# Mutating a minibinder against a viral peptidase domain

The target is the peptidase S39 domain of replicase polyprotein P2AB from Southern cowpea mosaic virus.

Target sequence: ILGSTYSVVETGGEPKSLVAVKSGDSTLGFGARVYHEGMDVLMVPHHVWYNDKPHTALAKNGRSVDTEDWEVEAACADPRIDFVLVKVPTAVWAKLAVRSTKVLAPVHGTAVQTFGGQDSKQLFSGLGKAKALDNAWEFTHTAPTAKGWSGTPLYTRDGIVGMHTGYVDIGTSNRAINMHFIMSCLVSKMETLPPE

Starting minibinder sequence: MTIDEYIEKIDKLYEEKHRTGDEKYLEKGEKAIKEMQKEVKTNPKGYEELKEFLKRKGIILFGFE

Here is the predicted structure of the unmutated complex.
């Protein structure tokens, strides 16, 4: 969006939960290791996780691990909701040195930060604000984003309030999903099942 | 309360939060979410209702197929 500026992120300055999804040198999008009420998963857009590339990897800290057919907790292909929650093995997270960030409910007007990068080794960040909508599923935000930043989490000082999924059709507003609400519903499912 | 009633309550609380900007509506929404979670834990009918609601939104729940 016009008027947005990015700041350079020094190596290692990005949040510990942020990961890139790459195919070769191309960044397809981003995700994050998130935690909410016992659910510890990779949060990533459906269109990023289920892509047409021959090989994909999770990347962070100069390291990469090829993706595999890991278990999925839940997924939605609808462009408005557009997410997958993937159960990534702990060993993979350890190899990438990725830690989880807790998920929080979005608060209207709260400051949020996005992270991304496309064809370079350099990451950038943008600052904006979350804007509540009239439903529990989604919100808008003003933080800068760019091509290849799908899945960038909306970080606050205390945690992640959502995931950038796209843009409003004719407007200039970015769209994000309320992962707190979605994961809260999914945890309810998990708690009614007996342990394995 | 039924799961459909909880969901309607939660959506209305988010609508009021949007309209007024008052943080109490977000707090009430989170409380309603917790109450719904308790209902699902104790009521198989409630669990089935939540599953049908999520399916209607296009959310696929792996492990329940």
């Amino acid at each position: 969006i016009l008027g947005s500026t990015y700041s350079v992120v020094e190596t290692g300055g990005e949040p510990k939960s942020l990961v890139a999804v790459k195919s070769g040198d191309s960044t397809l999008g981003f995700g994050a290791r998130v935690y909410h009420e016992g659910m510890d998963v990779l949060m990533v857009p459906h269109h990023v996780w289920y892509n047409d590339k021959p090989h994909t990897a999770l990347a962070k800290n100069g390291r990469s691990v090829d993706t595999e057919d890991w278990e999925v907790e839940a997924a939605c292909a609808d462009p408005r909701i557009d997410f997958v929650l993937v159960k990534v093995p702990t060993a993979v997270w350890a190899k990438l040195a990725v830690r989880s960030t807790k998920v929080l409910a979005p608060v209207h007007g709260t400051a949020v930060q996005t992270f991304g990068g496309q064809d370079s080794k350099q990451l950038f960040s943008g600052l904006g604000k979350a804007k509540a909508l009239d439903n529990a599923w989604e919100f808008t935000h003003t933080a800068p984003t760019a091509k290849g930043w799908s899945g960038t989490p909306l970080y606050t000082r205390d945690g992640i309030v959502g995931m950038h999924t796209g843009y409003v059709d004719i407007g200039t507003s970015n769209r994000a999903i309320n992962m707190h609400f979605i994961m809260s519903c999914l945890v309810s499912k998990m708690e009614t099942l007996p342990p394995e | 309360m039924t799961i459909d009633e909880y969901i309607e309550k939660i959506d209305k609380l988010y609508e009021e939060k949007h309209r007024t900007g008052d943080e109490k509506y977000l707090e009430k929404g989170e409380k309603a979410i917790k109450e719904m979670q308790k209902e699902v834990k104790t009521n198989p009918k409630g669990y089935e209702e939540l599953k049908e609601f999520l399916k209607r939104k296009g959310i696929i729940l792996f492990g329940f197929e």

Every structure and outcome here is a computed prediction, not a laboratory measurement.

## Trial 1: K41M and L54E

Problem: Which binds more strongly, the starting design or its K41M, L54E variant?

Solution: Neither; they are predicted to be about equivalent. In a different pose, position 41 on helix 2 trades a salt bridge with target E191 for packing along T192 to P195. Position 54 on helix 3 loses target C185. The start remains the working design.

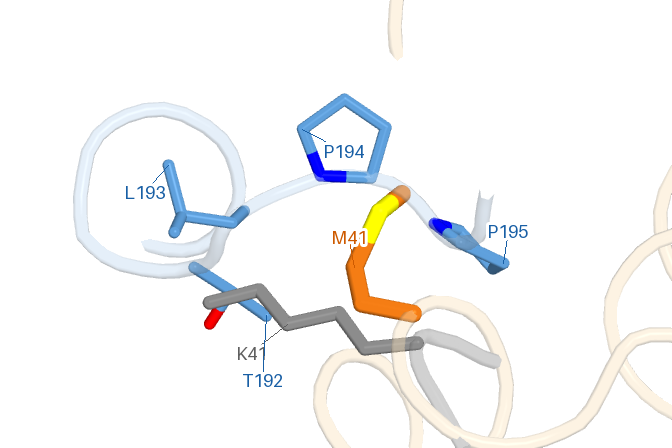
K41M near target T192 to P195, with the old binder laid onto the new pose, the old side chain gray, the new one orange and target residues blue. Dashes in these pictures mark polar contacts in a single prediction; the description keeps to bonds found in a majority of the models.

## Trial 2: I7M, D11E and Y47R

Problem: How do I7M, D11E and Y47R alter the interaction?

Solution: The predicted interaction is greatly enhanced, and all three enter the working design. On helix 1, the longer E11 hydrogen-bonds to target W137 and packs against A136 and F181, while M7 grazes the target. R47 on helix 3 gives up tyrosine's contact with target K189. The pose shifts, bringing binder Y14 onto target F181. No single mutation can take the credit.

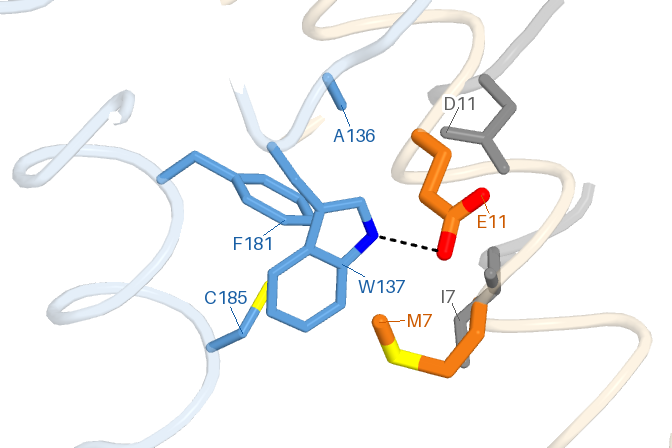
D11E and I7M beside target A136, W137, F181 and C185.

## Trial 3: Y14V

Problem: Does Y14V hurt or help binding?

Solution: It hurts predicted binding badly. Y14 on helix 1 rests against target H180 and F181, whereas the valine variant cannot be placed with confidence. Valine is probably too short to replace that aromatic packing, and Y14 stays.

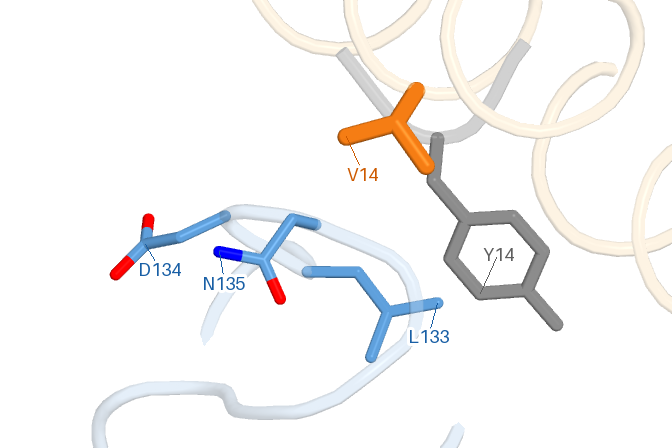
Y14V near target L133, D134 and N135, with the old binder laid onto the new pose.

## Trial 4: E15L

Problem: With E15L, is binding tightened or loosened?

Solution: Tightened, the prediction suggests, so L15 is carried forward. Both side chains reach from helix 1 to target D134, N135 and A136, and binder R19 now hydrogen-bonds to the backbone of target L133. The benefit may come from removing a negative charge beside the target's acidic D134.

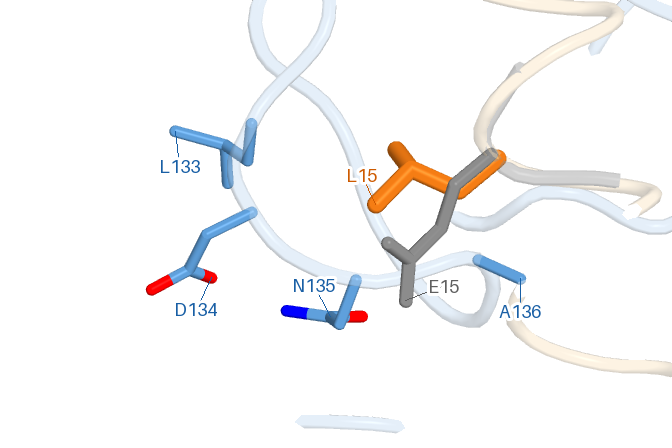
E15L beside target L133 to A136.

## Trial 5: Q37N

Problem: Is binding lower or higher after Q37N?

Solution: Neither; computed binding is essentially the same. Shortening this helix 2 amide moves its contact from target M190 to S188 and K189, apparently an even exchange. The working design keeps Q37.

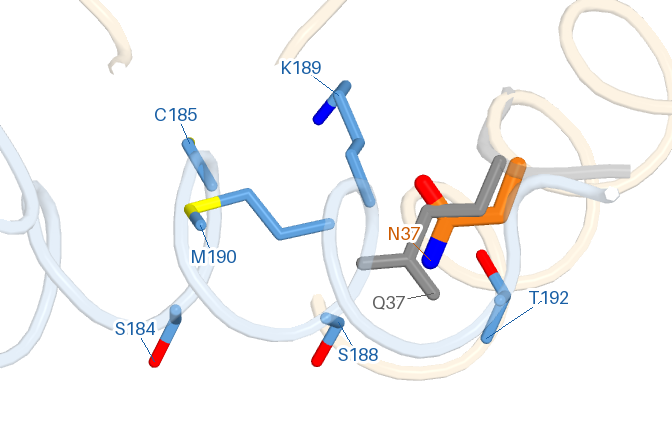
Q37N near target S188, K189 and M190.

## Trial 6: F53W and L54M

Problem: Which binds more strongly, the working design or its F53W, L54M variant?

Solution: The working design is predicted to bind more strongly, and it stays. On helix 3, W53 keeps target W137 and adds L186, while M54 keeps target L186 and adds M190. However, binder L61 and F62 lose target L186 and A74, respectively, so the new side chains may disturb the binder's terminal loop.

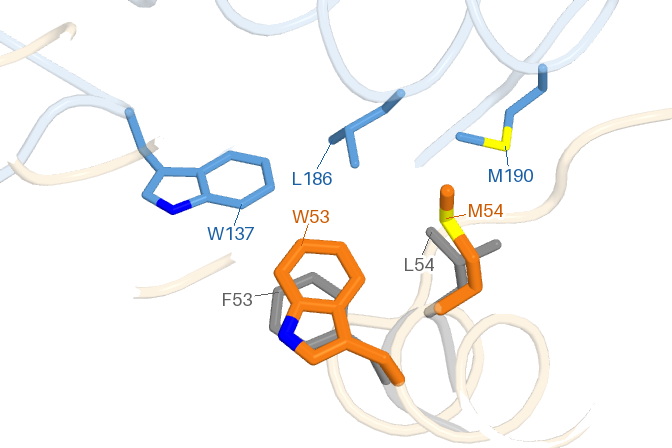
F53W and L54M with target W137, L186 and M190.

## Trial 7: E11D

Problem: What does E11D do to the interaction?

Solution: It leaves the modelled strength about unaltered. The shorter acid lets go of target W137 and F181, instead touching N135 and hydrogen-bonding to the A136 backbone. Binder E11 stays, though its particular contacts look replaceable.

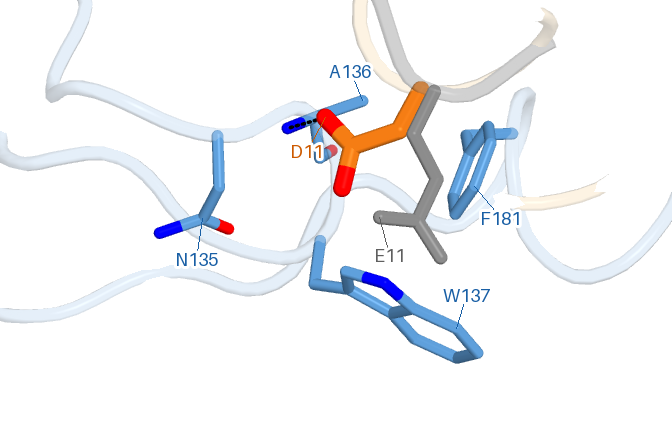
E11D among target N135, A136, W137 and F181.

## Trial 8: I10V, I33S and K41M

Problem: Do I10V, I33S and K41M help or hurt?

Solution: They hurt predicted binding and are dropped. V10 on helix 1 still meets target C185, and position 41 moves from target M190 to P194. On helix 2, S33 only brushes target S184 and C185, where isoleucine packs. Lost hydrophobic bulk is a plausible cause, but no mutation is isolated.

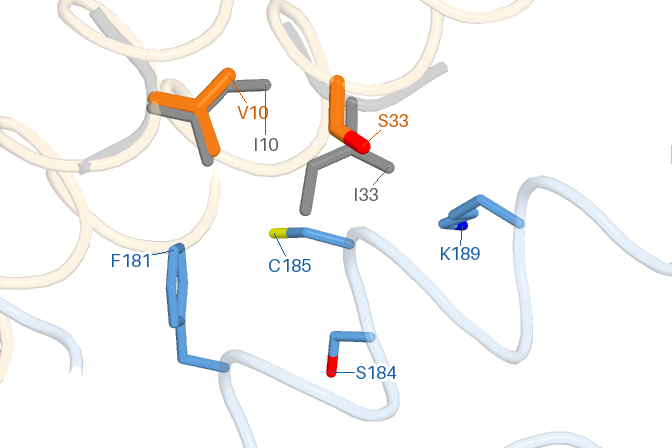
I33S and I10V near target F181, S184, C185 and K189.

## Trial 9: K17M, K41P and I60F

Problem: Do K17M, K41P and I60F tighten or loosen binding?

Solution: They loosen it in the prediction, and none is kept. M17 on helix 1 retains target A105, and F60 in the terminal loop retains the backbone bond to target A75. P41 loses target M190 and scarcely reaches E191, while binder F62 loses packing against target V72 and A74. Proline lacks a backbone NH and may distort helix 2, though its role is not isolated.

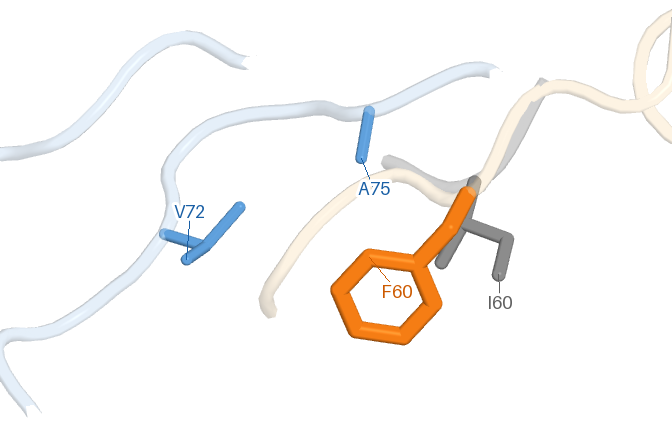
I60F beside target V72 and A75.

## Trial 10: K57Y

Problem: Does K57Y lower or raise binding?

Solution: Neither, as modelled. Lysine and tyrosine both lean from helix 3 onto target W137, so a ring seems to offer no more than lysine's hydrocarbon stem. K57 stays.

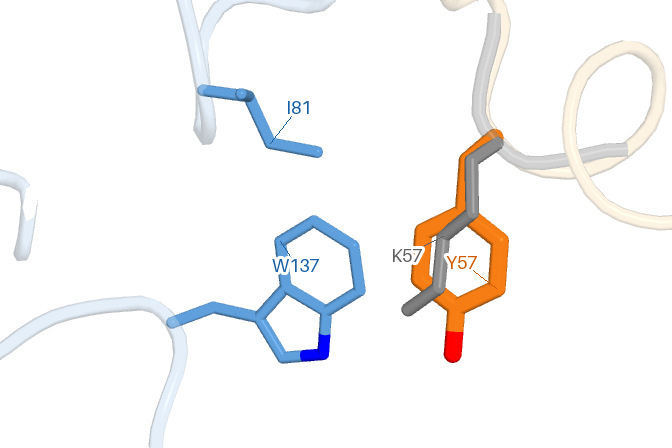
K57Y beside target I81 and W137.

## Trial 11: Q37K

Problem: How does Q37K rank against the working design?

Solution: They look equivalent in the prediction. Lysine keeps target M190, adds L193 and hydrogen-bonds to the backbone of S184 and S188, while binder Y14 loses target H180. The new bonds bring no net advantage, so Q37 remains.

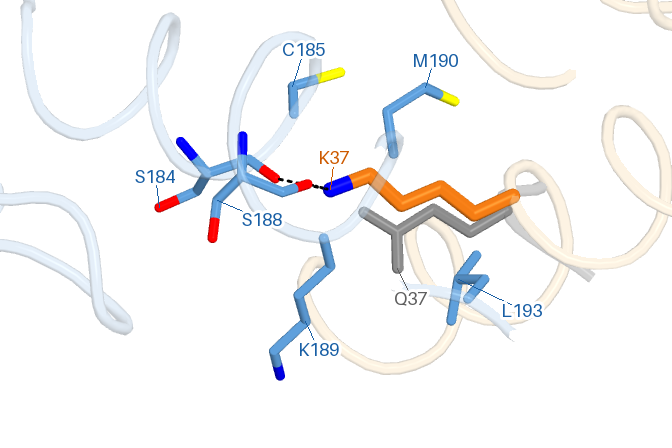
Q37K with target S184, S188, M190 and L193.

## Trial 12: E11Q

Problem: How does E11Q change the interaction?

Solution: Its predicted strength hardly changes. Glutamine keeps target F181 and hydrogen-bonds to the A136 backbone in place of W137. A negative charge appears unnecessary here, but the working design retains E11.

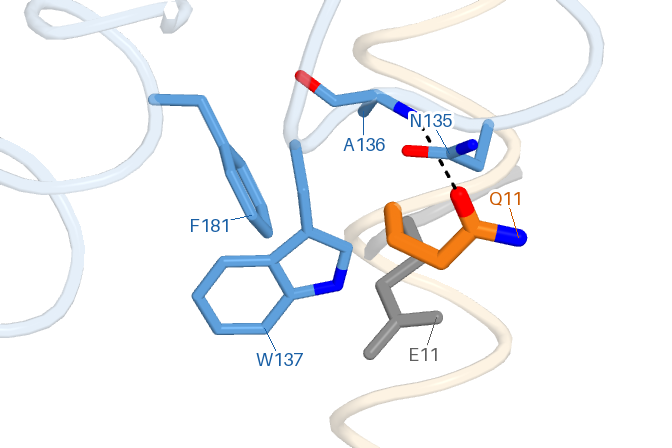
E11Q near target A136, W137 and F181.

## Trial 13: L15N and K17Y

Problem: Does pairing L15N with K17Y hurt or help?

Solution: It hurts computed binding, and neither is adopted. N15 hydrogen-bonds to target D134 and the backbone of N135 and A136, while Y17 adds target V107 to the A105 contact. Binder R19 loses its bond to target L133. The new bonds may not repay the cost of stripping water from asparagine, but either mutation could be responsible.

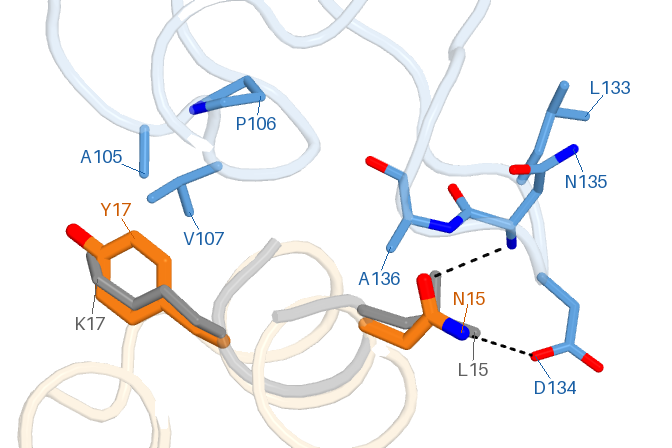
L15N and K17Y with target A105 to V107 and L133 to A136.

## Trial 14: Q37K and L50Y

Problem: With Q37K and L50Y, is binding tighter or looser?

Solution: Slightly tighter, by prediction, and both join the working design. K37 leaves target M190 to form salt bridges with target E37 and E191 and hydrogen bonds to the S184 and L186 backbone. On helix 3, where leucine only skims target L186, Y50 packs against target V187 and bonds to the C185 and V187 backbone. Since Q37K alone is neutral, L50Y probably contributes, by itself or together with the lysine.

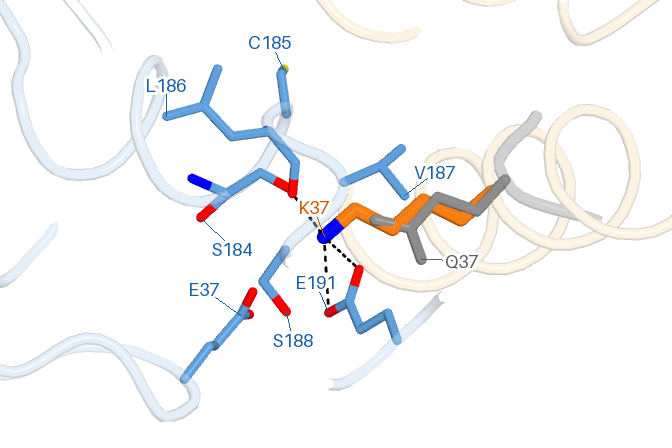
Q37K among target E37, S184, L186 and E191.

## Trial 15: K41Y, Y50F and I59F

Problem: Is binding lower or higher after K41Y, Y50F and I59F?

Solution: It is predicted to be much the same, so none is kept. Y41 loses target E191, and F50, lacking the hydroxyl, swaps its hydrogen bonds for packing against target L186. In the loop, F59 adds target I81 and L186 to C76, F83 and W137. Gains and losses may cancel.

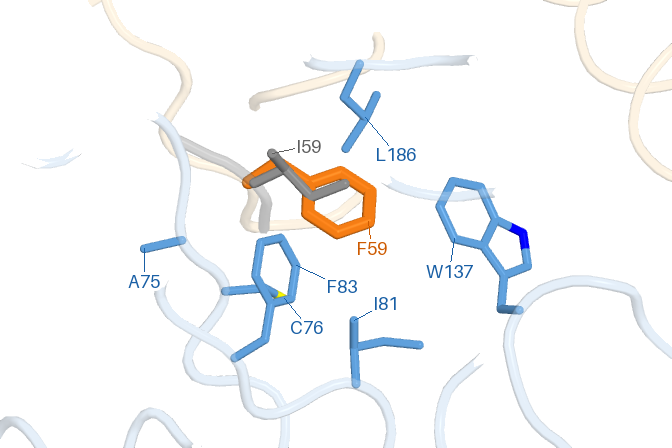
I59F with target C76, I81, F83, W137 and L186.

## Trial 16: L15Q

Problem: Which is the stronger binder, the working design or its L15Q variant?

Solution: Neither is predicted to be stronger, and L15 stays. Glutamine keeps target D134 and N135 and bonds to the L133 backbone as binder R19 lets go of it. This fits the idea that avoiding negative charge matters more here than being hydrophobic.

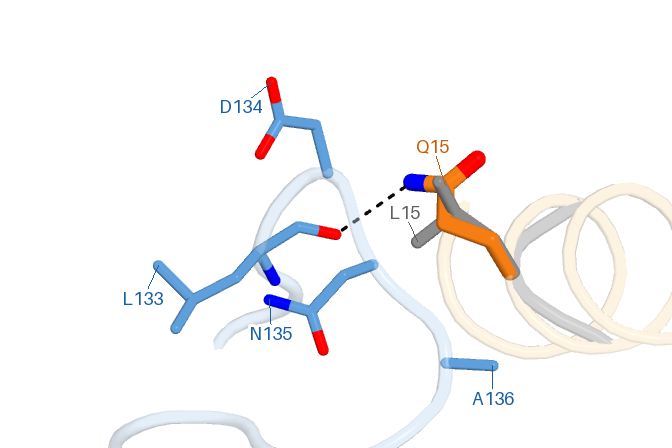
L15Q beside target L133 to A136.

## Trial 17: I33N, Y50M and I60F

Problem: How do I33N, Y50M and I60F affect the interaction?

Solution: They leave its computed strength about the same, and none is carried forward. N33 stays against target C185 and bonds to the S184 backbone. M50 trades tyrosine's contacts for target M190, while F60 keeps the backbone bond to target A75 and adds V72 and A74. Binder Y50's hydrogen bonds seem dispensable in this combination.

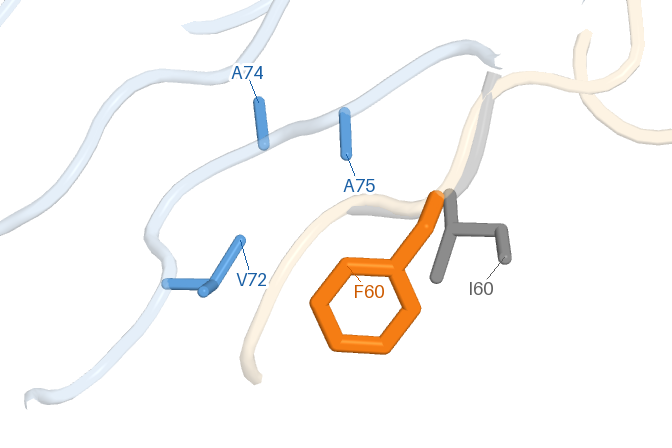
I60F near target V72, A74 and A75.

## Trial 18: E11D, L61Q and F62K

Problem: Do E11D, L61Q and F62K hurt or help binding?

Solution: Neither, according to the prediction, so the working design stands. D11 again turns toward target N135 and A136. In the loop, Q61 keeps target L186 and bonds to the V187 backbone. K62 loses target V72 and A74 but preserves backbone pairing with E73. Its new salt bridge to target E71 may be offset by repulsion from target K87 and K189.

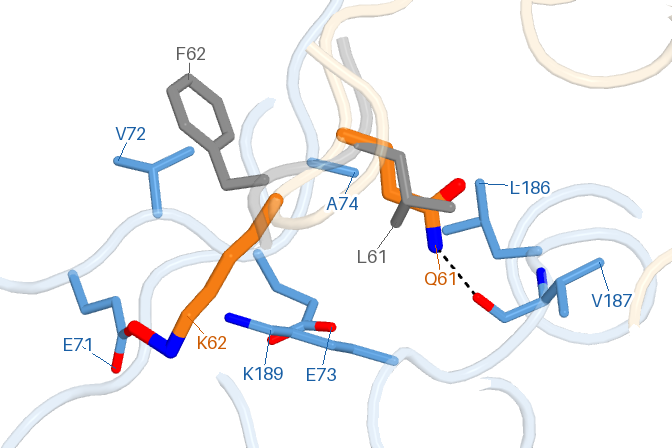
F62K and L61Q with target E71 to A74, L186, V187 and K189.

## Trial 19: K41R, N43R and F62K

Problem: Do K41R, N43R and F62K tighten or loosen binding?

Solution: Seemingly neither, as modelled, and none is adopted. R41 packs against target E191 as lysine does, and loop position 43 makes no lasting target contact before or after. K62 again exchanges aromatic packing for a salt bridge with target E71 while holding the backbone bond to E73.

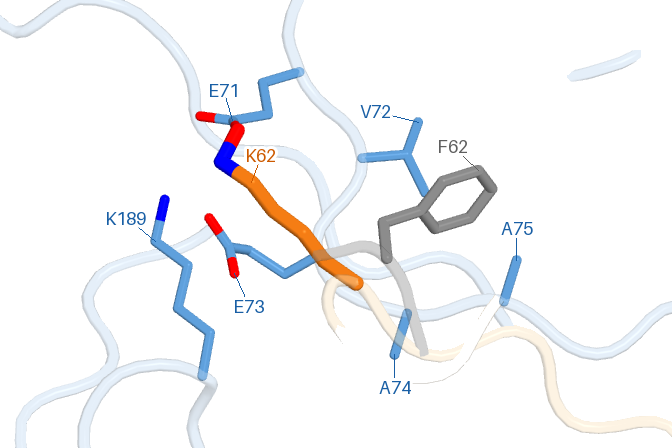
F62K beside target E71 to A75 and K189.

## The final design: I7M, D11E, E15L, Q37K, Y47R and L50Y

The best design in this series comes from trial 14. Its predicted binding is far better than the start's, and its interface is modelled with confidence.

Final sequence: MTIDEYMEKIEKLYLEKHRTGDEKYLEKGEKAIKEMKKEVKTNPKGREEYKEFLKRKGIILFGFE

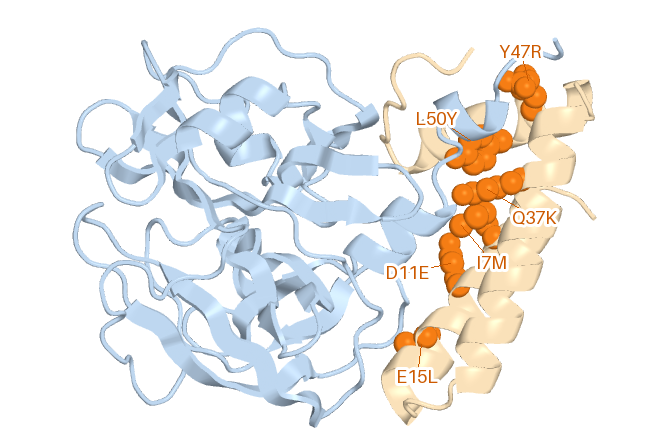
The whole final complex, with the target pale blue, the binder pale orange and side chains that differ from the start as orange spheres.

## What this target wants from a binder

On helix 1, the predictions favor a large aromatic side chain, Y14, against target H180 and F181, with binder M7 and I10 packing alongside. Position 11 accepts glutamate, aspartate or glutamine. Position 15, beside target D134, does best with uncharged leucine or glutamine.

Along target S184 to V187, the predictions slightly favor binder K37 and Y50 together, with I33 packing nearby, though extra hydrogen bonds alone are no guarantee of a gain. Binder F53, K57 and I59 supply nonpolar surface around target W137. Loop positions 60 and 62 pair with target A75 and E73 through their backbones, which may explain why their side chains can vary in some combinations.

Above all, the predictions argue against shrinking binder Y14 to valine, and they also disfavor glutamate at 15. Tryptophan at 53, serine at 33, proline at 41 and asparagine at 15 deserve caution, although each loses only in the company of other mutations.